User: The target is a RusA-like resolvase from Klausavirus, and the binder is a nanobody.

Target sequence: MMLHNPPLIIVAHVPMVDALNANKGGHWGSTSPKVKVLREQGGWLMREKHKGRNVYFERCHINVRVLFPNKDRNRDTMNYYPTSKAHVDGFIDAKLAANDHEGIVIGPHLWPTRELSGIPRIAKFIYTIHHLDSTYE

Starting nanobody sequence: QVQLVESGGGLVQAGGSLRLSCAASGSISSISHMGWYRQAPGKQRDFLAVINSGGNTDYADSVKGRFTISRDNAKNTAYLQMNSLKVEDTAVYYCAALARSSFSILYWGQGTQVTVSS

Backbone model:
Amino acid sequence: MMLHNPPLIIVAHVPMVDALNANKGGHWGSTSPKVKVLREQGGWLMREKHKGRNVYFERCHINVRVLFPNKDRNRDTMNYYPTSKAHVDGFIDAKLAANDHEGIVIGPHLWPTRELSGIPRIAKFIYTIHHLDSTYE
Amino acid sequence: QVQLVESGGGLVQAGGSLRLSCAASGSISSISHMGWYRQAPGKQRDFLAVINSGGNTDYADSVKGRFTISRDNAKNTAYLQMNSLKVEDTAVYYCAALARSSFSILYWGQGTQVTVSS
């Protein structure tokens, strides 16, 4: 019998120098140093959640709020999808779920917010990871 | 837990130089990022510089060319070389760090006073 599993919350501090922005001409590939740093960060964040017990999702949906360090009218939250994707790949490396294919891990889906990180030059990426039923999703 | 201790602050004449150090200790596997901030009385804490474990850096525009961040990974220590100091650089300088095993927590030092006299 599986026990009820509430959503998992993961908070990541991301220095803006490490963030990937799709609108910057796509200069960063999957093997870039920035992608590797962010993916490793995701792995460590997930391993922290496993301390004392294993946390496992049969299927999941991931939402992310991005709290930027300042207001900037030229900044579009959706352009930071590559940062969040690298983090999620790291979560999967650290056994969030069995794999990243075939609808097992849905998202990340980015949600803009007016809330700021409160820390200059550092954004907060706040992930909410929900269980999904494998049969109907 | 990670503890950060700044040193190297003090009184310096305008145009002079100081080198700040920030040593990290405690229950850590490694430090991924170290950075420097400052706060003058009545003002918000300002970003100055950051360096990651690979040596990549970023600087606030106000200090580019005058301040240089560096680190010694073996000692978990970051340095801030401050040249051509101005009276407006007077502030409490804070070290900040992100530990690899705990990116959910941003660690802060106690601060060190830097005073630049004209």

Every effect discussed here is computational: a structure prediction model supplies the poses, and an interface score from it, not an assay, decides each label. Residues are numbered sequentially along each chain. The first trial pairs p.Leu98Lys with p.Ile105Lys, both in CDR3. What do those residues do, and what happens?

Reply: In the parent, binder Leu98 packs against target His13 and Pro15, while Ile105 only grazes His13. The predicted effect of the double mutation is strongly negative, so the parent stays. The model no longer finds a binding pose it can trust, leaving no new contacts to read. A likely reason is that lysine puts a positive charge where Leu98 had a greasy contact with Pro15, though the pair can't be separated.

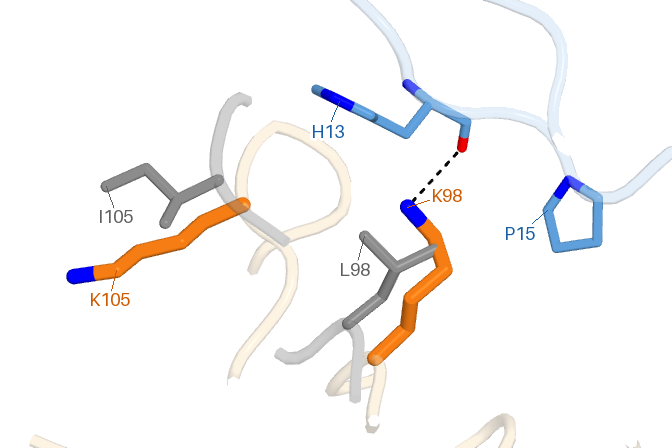
Binder p.Leu98Lys and p.Ile105Lys near target His13 and Pro15, with the old side chains in gray, the new ones in orange and the target's residues in blue. Here and below, any dashes link polar atoms that lie close in one sampled model; only those that persist from model to model count as bonds in the text.

User: Next, p.Arg100Tyr and p.Phe103Leu, again in CDR3. What is at stake there?

Reply: Arg100 forms a salt bridge with target Glu40 and lies against Trp44. Phe103 packs on Gln41, Trp44 and Leu45, and its backbone hydrogen-bonds to His13. The trial comes out neutral, and the parent is kept. Tyr100 still touches Trp44 but loses the salt bridge; Leu103 keeps a backbone hydrogen bond to His13 and its contacts with Gln41 and Leu45. The contacts that survive may be enough to offset those lost.

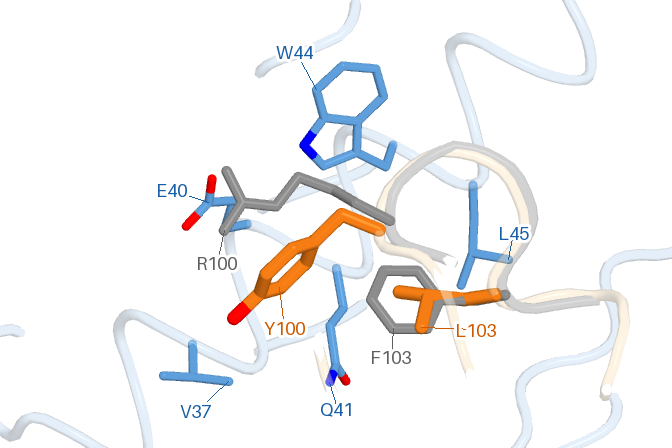
Binder p.Arg100Tyr and p.Phe103Leu beside target Val37, Glu40, Gln41, Trp44 and Leu45.

User: What about p.His33Arg in CDR1 together with p.Ser101Lys in CDR3?

Reply: His33 packs on target Pro15 and Asp18 and hydrogen-bonds to Asp18; Ser101 sits against Trp44. This trial falls far behind in the prediction, and the parent is unchanged. No dependable pose comes back, so the new contacts are unknown. Charge alone doesn't explain it, since an arginine near the acidic Asp18 could have been favorable. The cause stays open, as does each mutation's share.

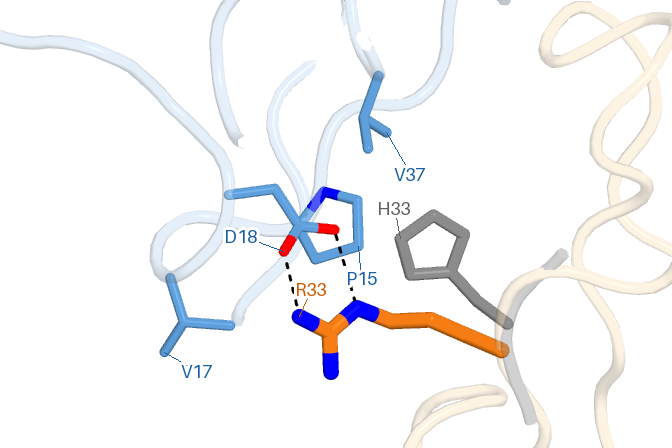
Binder p.His33Arg with target Pro15, Val17, Asp18 and Val37.

User: And p.His33Tyr by itself, at that same CDR1 position?

Reply: The histidine's contacts are the ones just described: Pro15, and Asp18 by both packing and a hydrogen bond. The predicted effect is neutral, so the parent carries on. Tyr33 reproduces all of those contacts. That fits the chemistry, because tyrosine is also aromatic and can also hydrogen-bond.

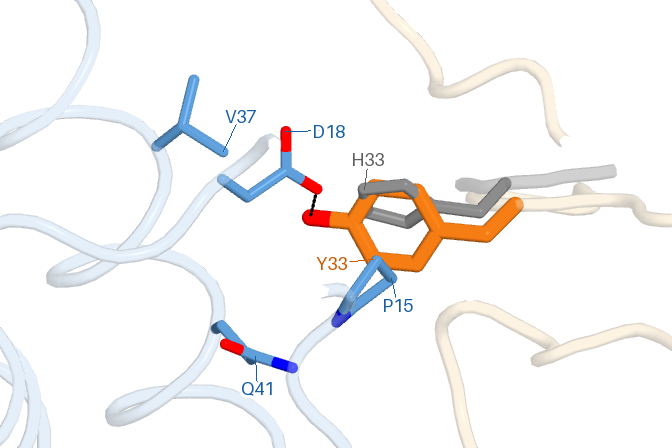
Binder p.His33Tyr near target Pro15, Asp18, Val37 and Gln41.

User: Then p.Gly54Asp in CDR2. Does Gly54 touch the target?

Reply: Not steadily. Even so, the predicted effect is positive, and the design with Asp54 becomes the parent. The aspartate makes no steady contact with the target either, so the contacts don't explain the gain. Because the mutation is tried alone, the credit does belong to it.

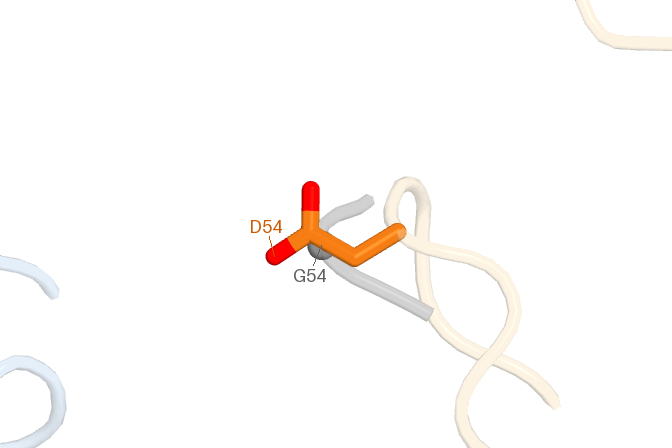
Binder p.Gly54Asp, with no target residue close enough to be drawn.

User: On that parent, p.His33Phe and p.Phe103Ile are made together. What changes at the interface?

Reply: Beforehand, His33 packs on target Pro15 and hydrogen-bonds to Asp18, while Phe103 packs on Gln41 and Leu45 and bonds to His13 through its backbone. The pair comes out ahead in the prediction and becomes the parent. Phe33 now packs on Pro15 and Ile122. Ile103 keeps the earlier contacts and adds Ala12, and binder Asn52 picks up a hydrogen bond to Asp18. More hydrophobic contact is a plausible reason, but the trial doesn't show which mutation matters more.

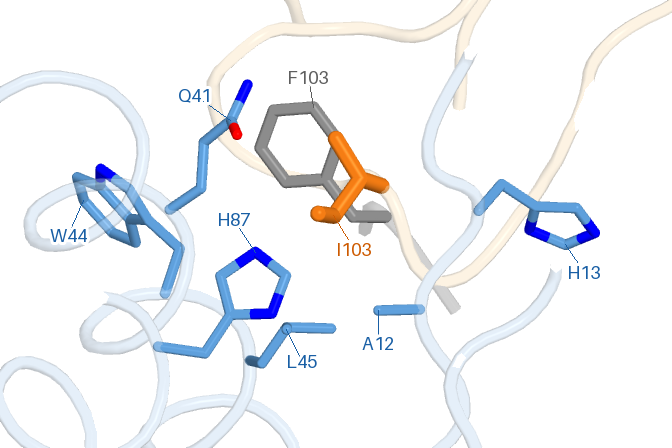
Binder p.Phe103Ile among target Ala12, His13, Gln41, Trp44, Leu45 and His87.

User: Now p.Phe33Ile with p.Ile103Phe, which puts phenylalanine back at 103. How does that fare?

Reply: Phe33 is packing on target Pro15 and Ile122, and Ile103 on Ala12, Gln41 and Leu45, with its backbone bonded to His13. The predicted effect is strongly negative, and the parent holds. The model gives no pose firm enough to interpret. Isoleucine at 33 is hydrophobic but not aromatic, which may matter, yet the change at 103 could equally be responsible.

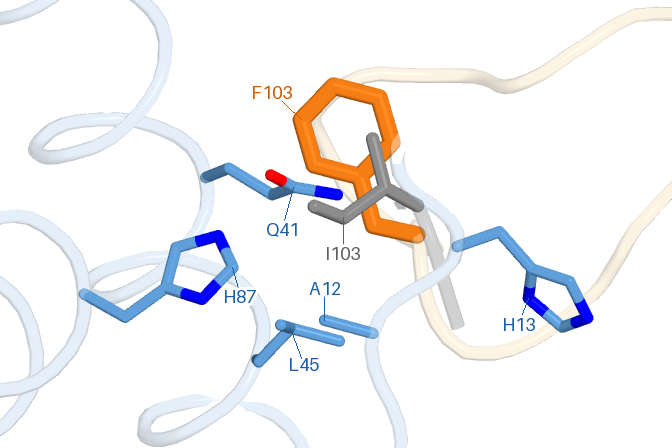
Binder p.Ile103Phe with target Ala12, His13, Gln41, Leu45 and His87.

User: Suppose both positions become leucine instead: p.Phe33Leu and p.Ile103Leu.

Reply: The same contacts are in play: Pro15 and Ile122 for Phe33; Ala12, Gln41, Leu45 and the backbone bonds to His13 for Ile103. The double mutant lands far behind the parent, which remains in place. Again the predicted pose is too uncertain to assign contacts. Both leucines are hydrophobic, so greasiness alone appears not to be sufficient here.

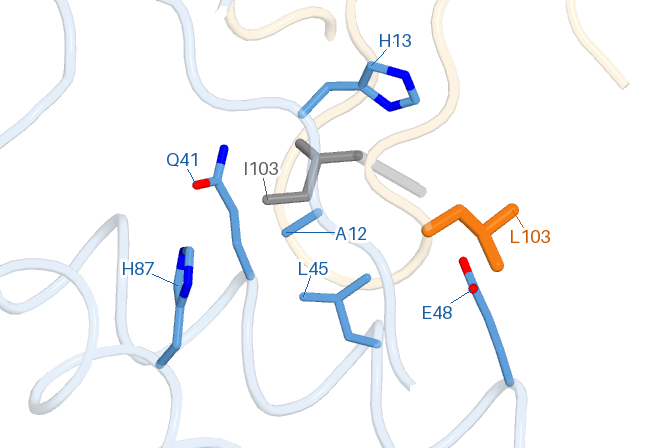
Binder p.Ile103Leu, laid onto the earlier design's pose, with target Ala12, His13, Gln41, Leu45, Glu48 and His87.

User: Back at 100, p.Arg100His is combined with p.Ile105Thr. What do the old residues contribute?

Reply: Arg100 holds a salt bridge with target Glu40, and Ile105 merely brushes His13. The predicted effect is positive, so His100 and Thr105 enter the parent. His100 hydrogen-bonds to Glu40 and also packs on Val37 and Gln41, while Thr105 brushes His13 much as isoleucine did. The wider contact around His100 may explain the gain, although a contribution from Thr105 can't be excluded.

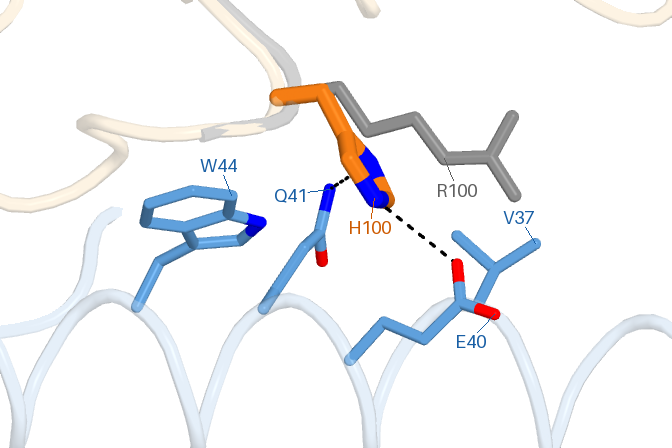
Binder p.Arg100His beside target Val37, Glu40, Gln41 and Trp44.

User: What does p.Leu98Val do, as a single mutation?

Reply: Leu98 packs on target His13 and Pro15. Shortening it is neutral in the prediction, and the parent keeps its leucine. Val98 only grazes His13, and His100 loses its contacts with Val37, Glu40 and Gln41. In exchange, Phe33 reaches His13, Val50 reaches Pro15 and Asp54 reaches Val37. These gains may roughly balance the losses.

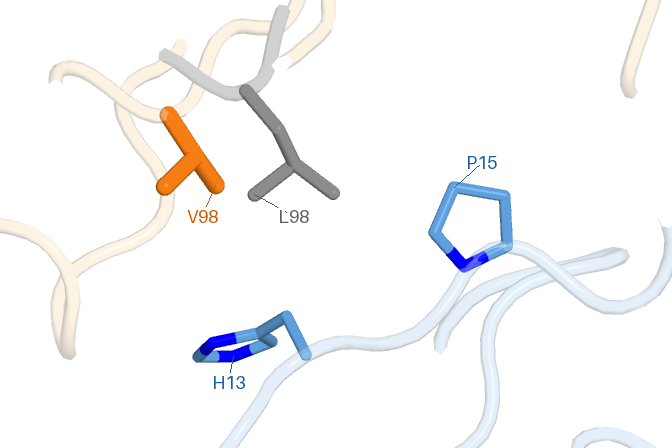
Binder p.Leu98Val near target His13 and Pro15.

User: In CDR2, p.Val50Arg and p.Tyr59Met come together. Are those residues busy?

Reply: Only lightly: Val50 skims target Val17, and Tyr59 skims Arg121. The trial comes out behind, plainly though not drastically, and the parent stays. The binder shifts on the target. Arg50 now packs on Trp44 and Arg47, and Met59 has no steady contact. Phe47 loses Pro120, Asn52 its bond to Asp18, and Leu98 its contact with His13. Arg50 beside Arg47 places like charges together, a probable part of the cost.

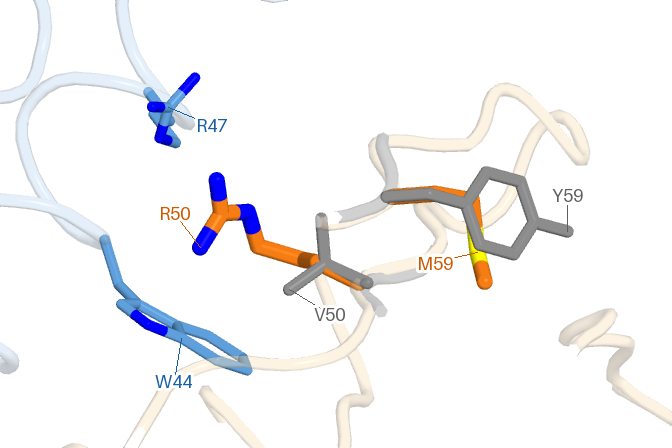
Binder p.Val50Arg and p.Tyr59Met near target Trp44 and Arg47, with the old binder laid onto the new pose.

User: Next is p.Ser102Val with p.Ile103Leu in CDR3.

Reply: Ser102 barely reaches target Glu48, whereas Ile103 packs on Ala12, Gln41 and Leu45 and bonds to His13 through its backbone. The predicted effect is strongly negative; the parent is retained. Val102 stays near Glu48, but Leu103 gives up all the isoleucine's contacts and only grazes Glu48. His100 moves from Val37 and Glu40 to Trp44. Losing the anchor at 103 is the likeliest reason.

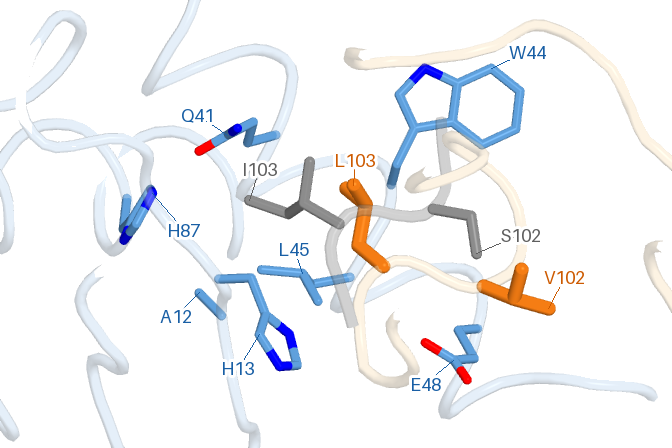
Binder p.Ser102Val and p.Ile103Leu among target Ala12, His13, Gln41, Trp44, Leu45, Glu48 and His87.

User: And p.Asn52Asp in CDR2 with p.Ser101Ile in CDR3?

Reply: Asn52 packs on target Val17 and hydrogen-bonds to Asp18; Ser101 rests against Trp44. Together the mutations fall far behind in the prediction, leaving the parent as it was. The resulting pose can't be relied on. One possible reason is that Asp52 would bring a second negative charge close to Asp18, but the isoleucine may also contribute.

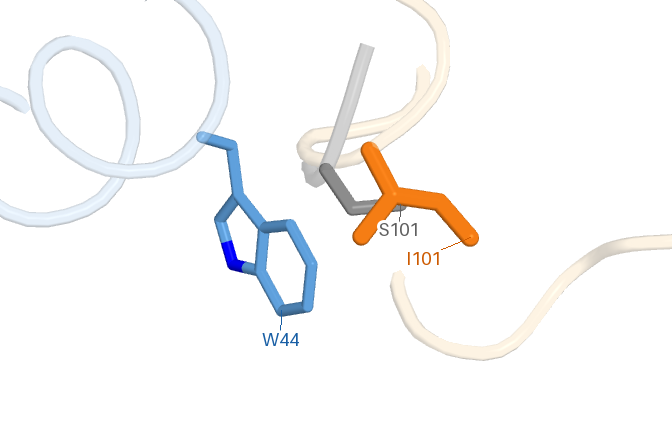
Binder p.Ser101Ile beside target Trp44.

User: What if p.His100Gln is joined by p.Ile103Phe?

Reply: His100 packs on target Val37 and Gln41 and hydrogen-bonds to Glu40; Ile103 has its usual contacts with Ala12, Gln41 and Leu45, plus the backbone bonds to His13. The predicted effect is strongly negative, and the parent persists. Gln100 just skims Glu40 and Trp44. Phe103 keeps the backbone bonds, Gln41 and Leu45, but not Ala12. The weakened contact at 100 is a reasonable suspect, without clearing Phe103.

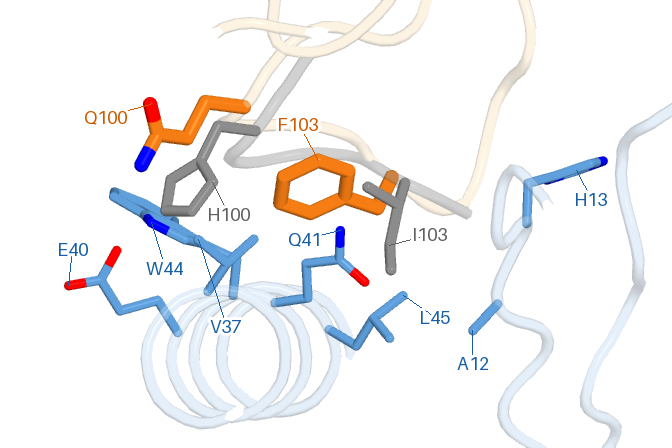
Binder p.His100Gln and p.Ile103Phe with target Ala12, His13, Val37, Glu40, Gln41, Trp44 and Leu45.

User: Consider p.Asp58Trp alone, in CDR2.

Reply: Asp58 forms a salt bridge with target Arg121. Replacing it comes out far behind, so the parent keeps the aspartate. Trp58 packs on Val17, Asp18 and Lys34, and Asp54 gains a salt bridge with Lys36. Yet Phe47 loses Pro120, and Asn52 loses its bond to Asp18. Tryptophan has no charge to pair with Arg121, which probably accounts for much of the drop.

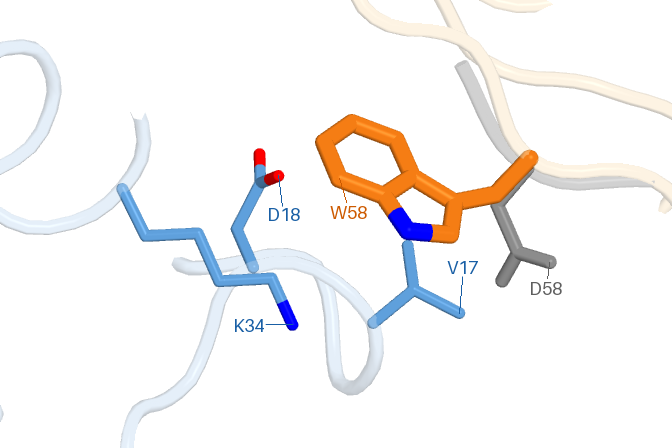
Binder p.Asp58Trp near target Val17, Asp18 and Lys34, with the old binder laid onto the new pose.

User: Then p.Phe33Pro in CDR1 and p.Ser104Trp in CDR3.

Reply: Phe33 packs on target Pro15 and Ile122. Ser104 hydrogen-bonds to Glu48 and, through its backbone, to His13. The predicted effect is strongly negative, and the parent is not replaced. No trustworthy pose emerges. Proline removes an aromatic ring and tryptophan is far bulkier than serine; either could be to blame.

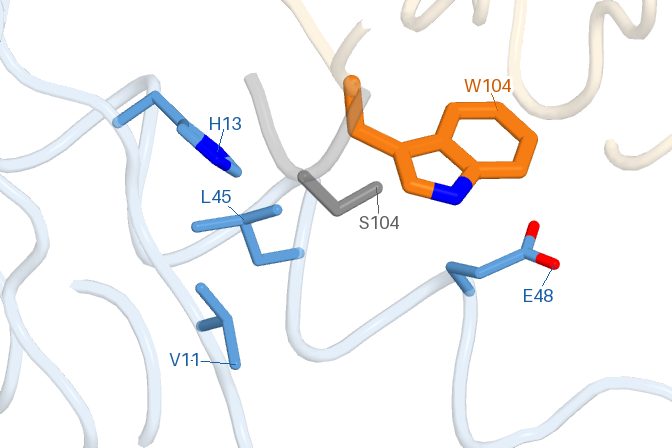
Binder p.Ser104Trp with target Val11, His13, Leu45 and Glu48.

User: What about p.Leu98Ile with p.His100Asp?

Reply: Leu98 packs on target His13 and Pro15, while His100 touches Val37 and Gln41 and bonds to Glu40. The pair comes out far behind, and the parent stands. Ile98 keeps both leucine contacts, but Asp100 packs on Trp44 instead and the whole pose moves. Phe33 loses Ile122, Phe47 loses Pro120 and Asn52 loses Asp18. An acidic residue near Glu40 would face a like charge, a likely reason for the shift.

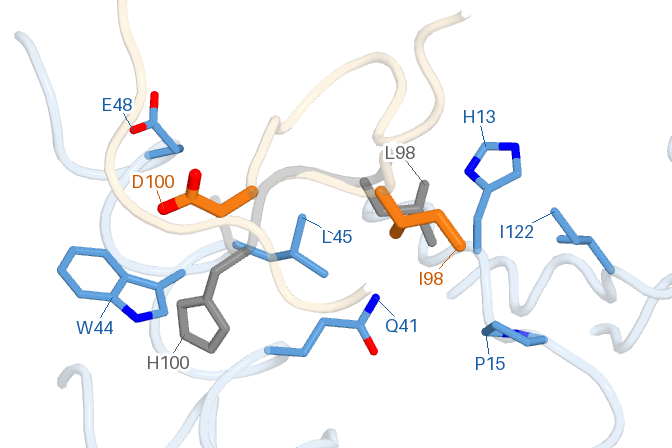
Binder p.Leu98Ile and p.His100Asp among target His13, Pro15, Gln41, Trp44, Leu45, Glu48 and Ile122, with the old binder laid onto the new pose.

User: Which design is best overall, then?

Reply: It is the parent carrying p.His33Phe, p.Gly54Asp, p.Arg100His, p.Phe103Ile and p.Ile105Thr. It comes out far ahead of the starting nanobody in the prediction, with a confidently modelled interface.

Final nanobody sequence: QVQLVESGGGLVQAGGSLRLSCAASGSISSISFMGWYRQAPGKQRDFLAVINSDGNTDYADSVKGRFTISRDNAKNTAYLQMNSLKVEDTAVYYCAALAHSSISTLYWGQGTQVTVSS

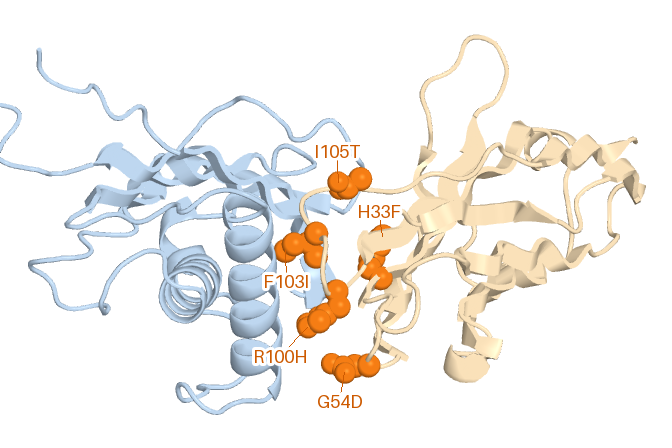
The whole final complex, with the target in pale blue, the binder in pale orange and the side chains that differ from the start as orange spheres.

User: So what does this target want from a binder?

Reply: The predictions favor a hydrophobic core ringed by well-placed polar contacts. At 33, an aromatic side chain suits the Pro15 region: histidine and tyrosine score alike, and phenylalanine is in the best design, while arginine, isoleucine, leucine and proline all appear in failed pairs. At 103, isoleucine looks best in the later parents, packing on Ala12, Gln41 and Leu45. Phenylalanine and leucine are tolerated earlier but fail in later pairs. At 98, a leucine reaching His13 and Pro15 works and valine is tolerated; lysine is best avoided.

Position 100 needs a side chain that can engage Glu40 and its neighbors. Histidine is favored, arginine and tyrosine are workable, and glutamine and aspartate appear only in poor pairs. Asp58 is the clearest polar requirement, since losing its charge opposite Arg121 is costly even as a single mutation. Keeping Asn52 near Asp18, and small Ser101 and Ser104 near Trp44 and Glu48, is also sensible, though their replacements are only tested in pairs. Arginine at 50 risks a clash of charge with Arg47. Asp54 helps in the prediction for reasons the contacts don't reveal, a reminder that not every useful position touches the target.